A nanobody against ribonuclease VapC

The target was ribonuclease VapC from Chloroflexota, possibly a single domain of it: MKSLLDTDTCVFWLRGSASVRNHLEAVDLESVAVSVVTLAELRYGADCSTCPEDNHQAIDNFVNGITILDTDSEVARSFGEIKARLRKEGKLIEDFDLLIAATAQVHNLCLVTNNVKHFNRIDDLRLENWVTK

The starting nanobody, numbered sequentially rather than by an antibody scheme, was: QVKLEESGGGLVQAGRSLRLSCAASEHTLGVIRMGWFRQAPGKERESVAVISLGRGTTSYADSVKGRFTISRDNAKKTLYLQMNSLKPEDTAVYYCAARTPLRDEWNSWGQGTQVTVSS

Structure prediction before any mutation:
């Protein structure tokens, strides 16, 4: 397992982004994961939409065959360490983003995100952006 | 981004039938709904028929129920509107539209095809 897709990367894929789809097709699907936190955000977005059933189906199709990583005790430990450091440095980001970053660190994954400026605040976090330009 | 191109419009006598086609010139990955809309002169664009691509469910405007049928050929990536028992009130420009996930609005539109129903 090599890559963790954050929520915005998943939304680009769902909406038919060629660059994200090409990257995902070029890798072994077993090497790609999403956090349960990302899945929760996608499910919330579907339930806020005017066609929740269609959106839930699209999410189901997307995550079929992709590893979903839970927020376990090790992720919770990493979350606390990251958040405490960023608070001391005055660089806090939202808790869901911190849980996603902690998941990537615990599993030694590259975090794939279009929001590189947000996640650059976290030292030792490997980042990629699959959205071209 | 899905590109949509309508065809099949024209002049037709009331009581006759016409079939509209909408070709996607690129693959439809990420599209969850497609639909037909129409706009008569001086009126707002209105929904005519909608199909969910994943679930296959359809919905129709009350004014066309029982006369119009929306369908899709997944292999050809083509959306159809079969229009039976046409009335002069069906005269409009007909548009094909598509919608991607987690959006509130239809985000891809064709150029439109004119349907004119003479009495």
């Amino acid at each position: 397992m090599k890559s963790l897709l954050d929520t915005d990367t998943c939304v680009f894929w769902l909406r038919g982004s060629a660059s994200v789809r090409n990257h995902l097709e070029a890798v072994d699907l077993e090497s790609v994961a999403v956090s349960v936190v990302t899945l929760a955000e996608l499910r919330y977005g579907a339930d806020c939409s005017t066609c929740p059933e269609d959106n839930h189906q699209a999410i189901d199709n997307f995550v079929n065959g992709i590893t979903i990583l839970d927020t376990d005790s090790e992720v919770a430990r990493s979350f606390g360490e990251i958040k405490a450091r960023l608070r001391k440095e005055g660089k806090l980001i939202e808790d869901f983003d911190l849980l996603i970053a902690a998941t990537a660190q615990v599993h030694n994954l590259c975090l794939v995100t279009n929001n590189v400026k947000h996640f650059n605040r976290i030292d030792d976090l490997r980042l990629e952006n699959w959205v071209t330009k | 981004q899905v590109k949509l191109e309508e065809s099949g419009g024209g002049l037709v006598q009331a009581g006759r039938s016409l079939r509209l086609s909408c070709a996607a010139s690129e693959h439809t990955l990420g599209v969850i709904r497609m639909g037909w809309f129409r706009q008569a002169p001086g009126k707002e664009r209105e929904s005519v028929a909608v199909i969910s691509l994943g679930r296959g469910t359809t919905s129709y405007a009350d004014s066309v129920k029982g006369r119009f049928t929306i369908s899709r050929d997944n292999a050809k990536k083509t959306l159809y509107l079969q229009m039976n028992s046409l009335k002069p009130e069906d005269t409009a420009v007909y548009y094909c539209a598509a919608r991607t996930p987690l959006r509130d609005e239809w985000n891809s539109w064709g150029q439109g095809t004119q349907v004119t129903v003479s009495s």

All structures and changes in binding were computed, and none was measured.

Mutant 1. Predicted affinity after S52N was lower than for the starting design, the first reference. In CDR2, the binder's S52 had formed a hydrogen bond with target D54. Asparagine can also donate such a bond, but it is larger and may not have suited the spacing. The mutant could not be placed reliably on the target, and serine was retained.

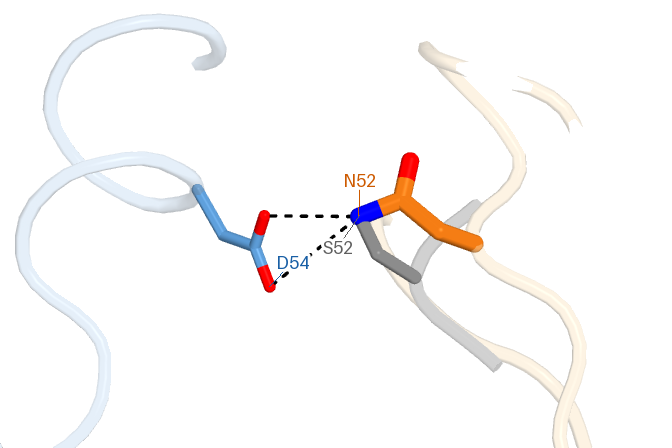
S52N beside target D54, with the old side chain in gray, the new one in orange and target residues in blue. Dashes in these pictures mark polar contacts in a single prediction; the discussion ignores those that don't recur across predictions.

Mutant 2. With G54L, predicted binding improved. The binder's G54, in CDR2, had made no lasting contact, whereas leucine lay against Q57 and A58 on a target helix. It probably helped by covering the alanine methyl group and the nonpolar part of the glutamine. This mutant became the reference.

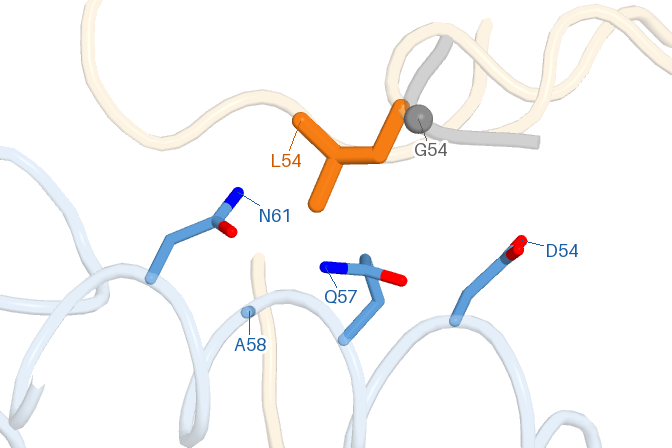
G54L with target D54, Q57, A58 and N61.

Mutant 3. The next edit was P101E, and modelled binding was greatly diminished by it. The CDR3 proline had rested against target L14 and R15, with a backbone hydrogen bond to R15. The glutamate mutant had no dependable bound structure. Burying a charge beside L14 may have been too costly, even with an arginine nearby. The edit was dropped.

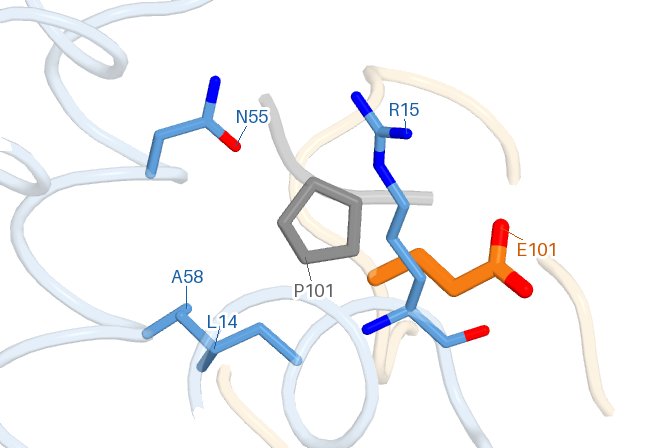
P101E with target L14, R15, N55 and A58.

Mutant 4. R99F and D104K were modelled together and appeared to impair binding severely. In the reference, both CDR3 residues had engaged target T50: R99 through a hydrogen bond, and D104 by lying against it and bonding to its backbone. The mutant's placement was uncertain. Phenylalanine lacks a side-chain hydrogen bond donor and lysine reverses the charge of aspartate, so either edit could have disturbed this site. Neither was kept.

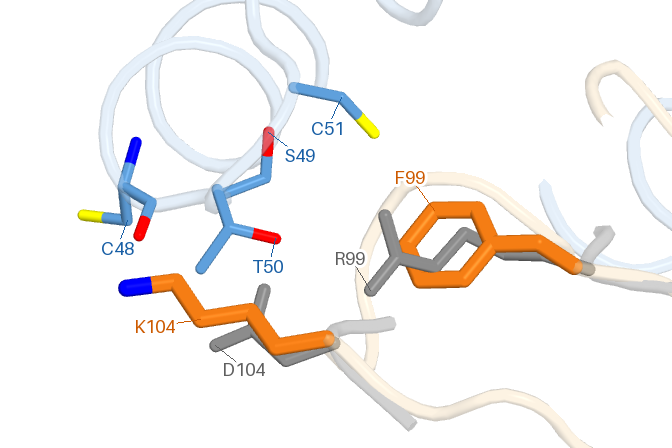
R99F and D104K laid onto the reference pose, with target C48, S49, T50 and C51.

Mutant 5. Together, R99K and P101A raised predicted binding. The binder's K99 preserved the hydrogen bond to target T50. A101 still touched target L14 and kept the backbone bond to R15, though it no longer nestled against that arginine. No new contact explained the gain, and it could not be assigned to either edit. Both entered the reference.

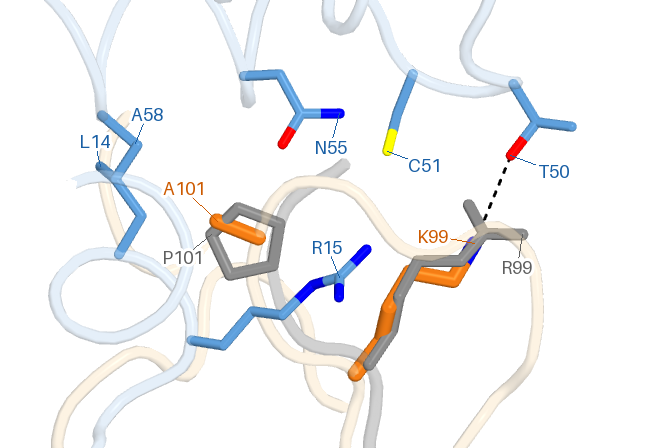
R99K and P101A with target L14, R15, T50, C51, N55 and A58.

Mutant 6. Taken as a pair, K99M and T100D appeared to disfavor binding in the model. Methionine gave up the lysine's hydrogen bond and only grazed target T50 and C51, while the binder's D104 lost its close fit against T50. T100 had leaned on target R15, but aspartate hardly reached it and formed no salt bridge. CDR3 seemed to have loosened at both sites, and the reference stood.

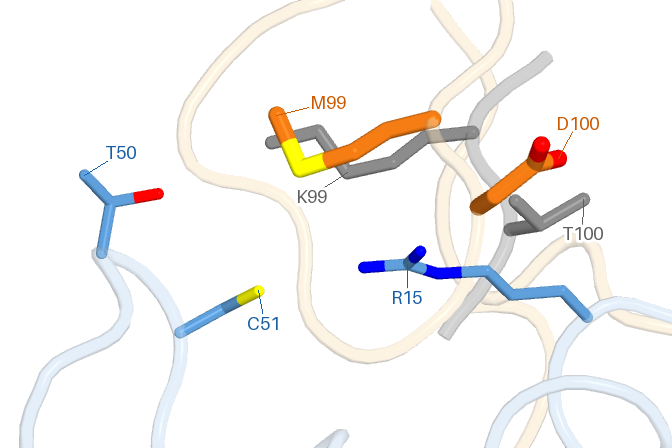
K99M and T100D with target R15, T50 and C51.

Mutant 7. Computed affinity after G30Q and L54Q was reduced. In CDR1, G30 had only skimmed the target, whereas Q30 met target W13, G16 and R21 and formed hydrogen bonds to R21 and the W13 backbone. The binder's Q54 stayed against target Q57 and A58, also touched D54, and bonded to N61. CDR3 gained contacts with target L14 and R15, but binder L29 lost target R21 and binder R33 fitted less closely against target D54. The new hydrogen bonds may not have repaid the cost of taking polar groups out of water. Both edits were discarded.

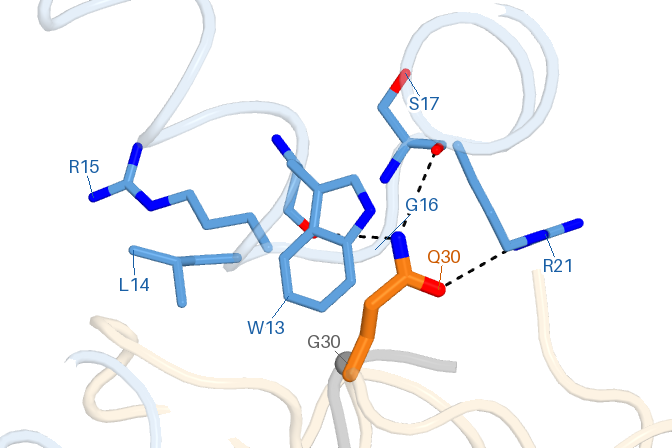
G30Q with target W13, L14, R15, G16, S17 and R21.

Mutant 8. With D104S, predicted binding suffered heavily. The binder's aspartate had sat against target T50 and bonded to its backbone, and no trustworthy complex emerged for serine. A shorter, neutral side chain may have been a poor substitute for the carboxylate at this target loop. D104 stayed.

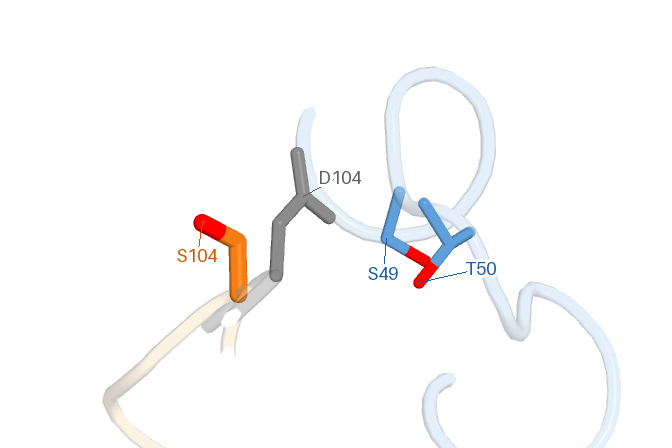
D104S laid onto the reference pose, with target S49 and T50.

Mutant 9. I32Y and R55K were examined together, and computed binding was sharply diminished. In the reference, I32 of CDR1 touched target D54, while R55 of CDR2 lay along target E53, D54 and Q57 and formed a salt bridge with D54. The mutant had no well-defined position on the target. Tyrosine may have crowded the site, or lysine may have failed to replace the broad guanidinium group, but the effects were not separated. The reference was unchanged.

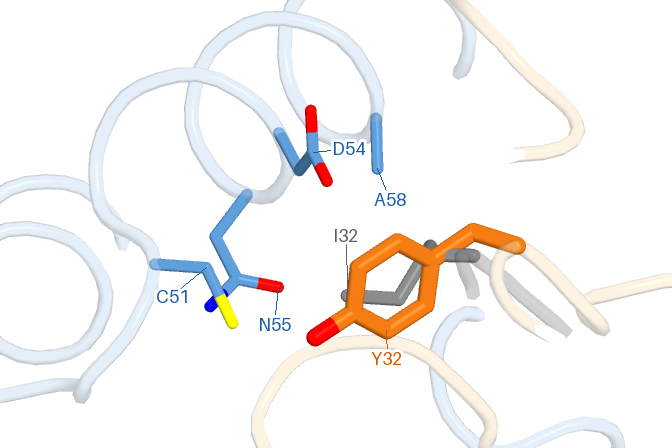
I32Y with target C51, D54, N55 and A58.

Mutant 10. R55H was modelled next and appeared to impair binding. Histidine still touched target E53, D54 and Q57, but the salt bridge to D54 disappeared. An added contact between binder L102 and target L14 did not make up the difference. Histidine is shorter and mostly neutral, which suggested that this acidic patch favored arginine's charge and reach. R55 was retained.

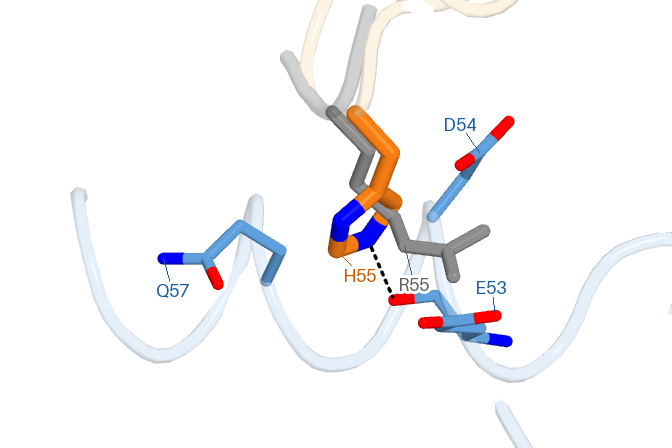
R55H with target E53, D54 and Q57.

Mutant 11. Here L29E and L54Y lowered predicted binding. In CDR1, E29 kept the leucine's contact with target R21 and added a salt bridge to it, but came close to the like-charged target E25. The binder's Y54 covered target Q57 and A58 and extended to N61. CDR3 gained contacts with target L14 and R15, while binder R33 and R55 both lost their snug fit against target D54. Repulsion or that loosening could have outweighed the gains, and neither edit was carried forward.

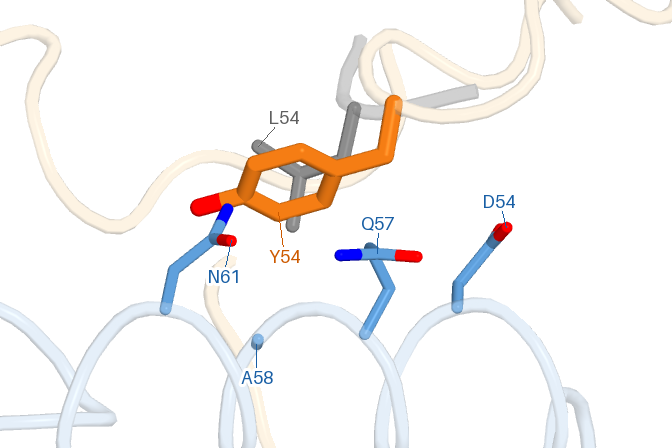
L54Y with target D54, Q57, A58 and N61.

Mutant 12. On its own, L102N appeared strongly unfavorable for modelled binding. The CDR3 leucine had sat against target G45, A46 and N55, with backbone hydrogen bonds to R15 and N55. With asparagine, the binding arrangement could not be predicted with confidence. A polar amide of similar size was probably ill suited to this largely nonpolar recess. The edit was rejected.

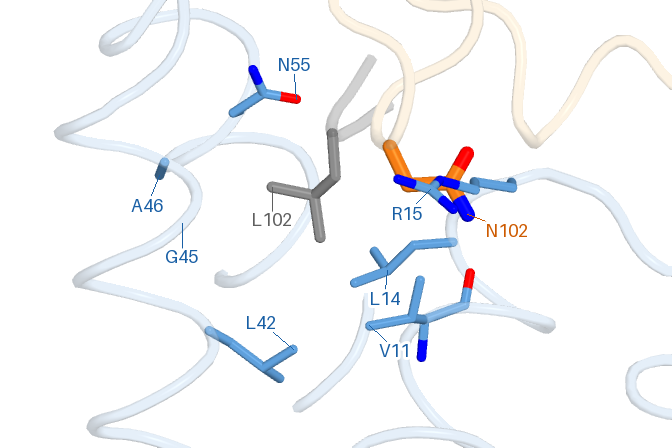
L102N laid onto the reference pose, with target V11, L14, R15, L42, G45, A46 and N55.

Mutant 13. Predicted affinity after D104N was much reduced. Like aspartate, asparagine lay against target T50 and bonded to its backbone, so the contacts did not explain the loss. Because the two side chains are nearly the same shape, the negative charge may have mattered. Aspartate again remained.

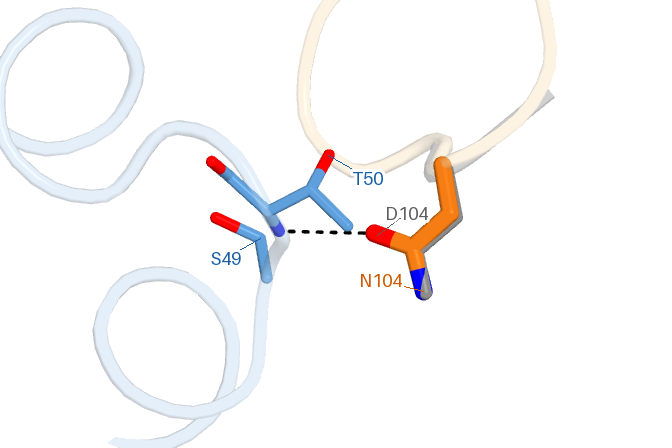
D104N with target S49 and T50.

Mutant 14. With L29Y and L102F, computed binding improved. The binder's L29 had touched only target R21, whereas tyrosine also spread over G16 and A18. F102 kept the leucine's contacts and backbone bonds and reached further, to target L14, L42 and I59. Binder R33 lost contact with target C51. Both rings plausibly buried more nonpolar surface, although neither was tried alone. The pair joined the reference.

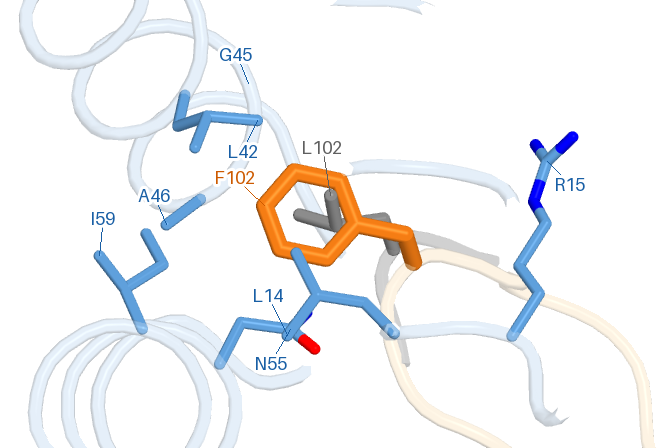
L102F with target L14, R15, L42, G45, A46, N55 and I59.

Mutant 15. Y29S and L54G were examined next, and predicted binding was greatly diminished by them. Serine left target G16 and A18 and only brushed R21, which binder H27 now touched. Glycine gave up the contact with target Q57 and A58. Binder R55 gained a salt bridge to target E53 but fitted less closely against target D54, and binder D104 lost its bond to the target T50 backbone. The outcome was consistent with mutant 2 and with a need for bulk at these sites. Y29 and L54 were kept.

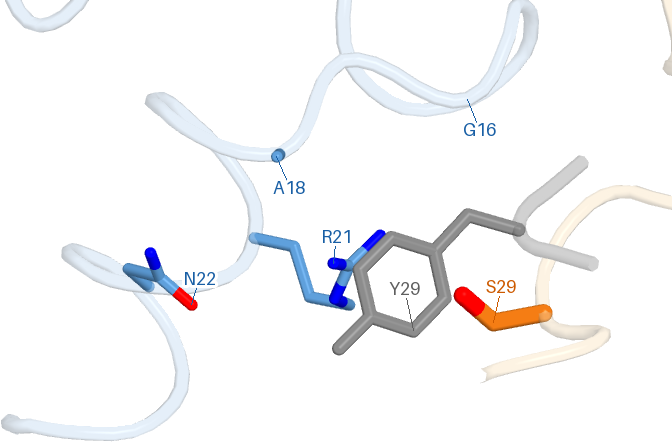
Y29S with target G16, A18, R21 and N22.

Mutant 16. D104K, modelled alone this time, appeared to impair binding. Aspartate had rested against target T50 and formed hydrogen bonds with it, including to its backbone, whereas lysine scarcely reached it. Binder K99 regained a bond to T50, but binder F102 lost contact with target L42. The loss again pointed to a preference for the carboxylate. It was smaller than with serine or asparagine, though those were compared with an earlier reference. The edit was not kept.

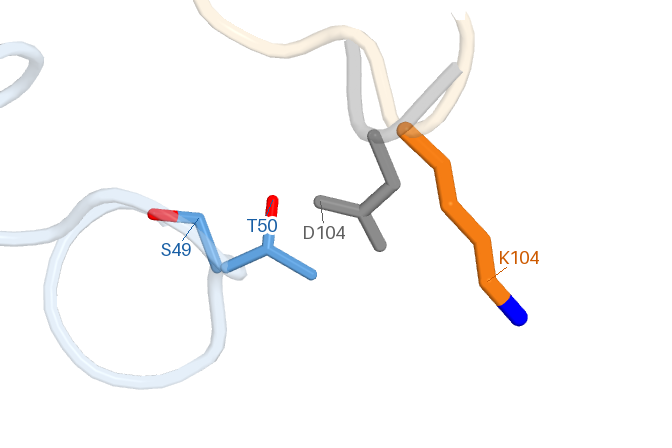
D104K with target S49 and T50.

The best design was mutant 14, carrying L29Y, G54L, R99K, P101A and L102F. It was predicted to bind far better than the starting nanobody, and its interface was modelled with confidence.

Its sequence was: QVKLEESGGGLVQAGRSLRLSCAASEHTYGVIRMGWFRQAPGKERESVAVISLLRGTTSYADSVKGRFTISRDNAKKTLYLQMNSLKPEDTAVYYCAAKTAFRDEWNSWGQGTQVTVSS

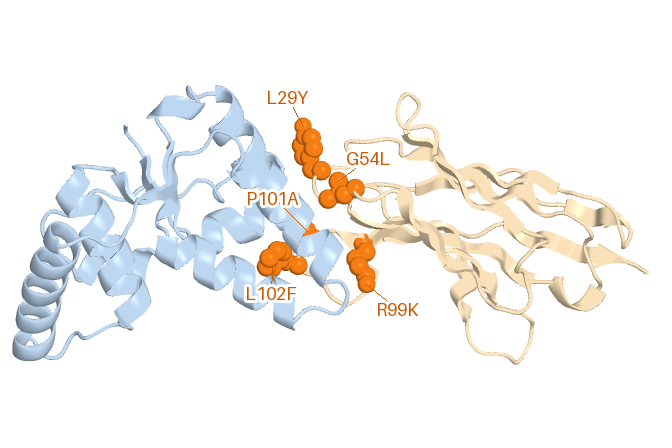
The final complex, with the target in pale blue, the binder in pale orange and the side chains that differ from the start as orange spheres.

The predictions favored a large hydrophobic residue at binder position 102, filling the recess formed by target L14, L42, G45, A46, N55 and I59 while its backbone bonded to R15 and N55. They also favored leucine at binder position 54, over target Q57 and A58. The best design had tyrosine at 29, across target G16, A18 and R21, and a small nonpolar residue at 101, beside target L14. Y29, F102, K99 and A101 were each gained as part of a pair, so their separate contributions remained unknown.

Among polar contacts, the predictions favored serine at binder position 52 and arginine at 55, which joined binder I32 and R33 around target D54. At the target's T50 loop they favored aspartate at 104, where every replacement fared worse. They argued against glutamate at 101, asparagine at 102 and shrinking 29 and 54 together. Extra hydrogen bonds or a new salt bridge were not enough to raise predicted binding in mutants that also loosened existing contacts around target D54.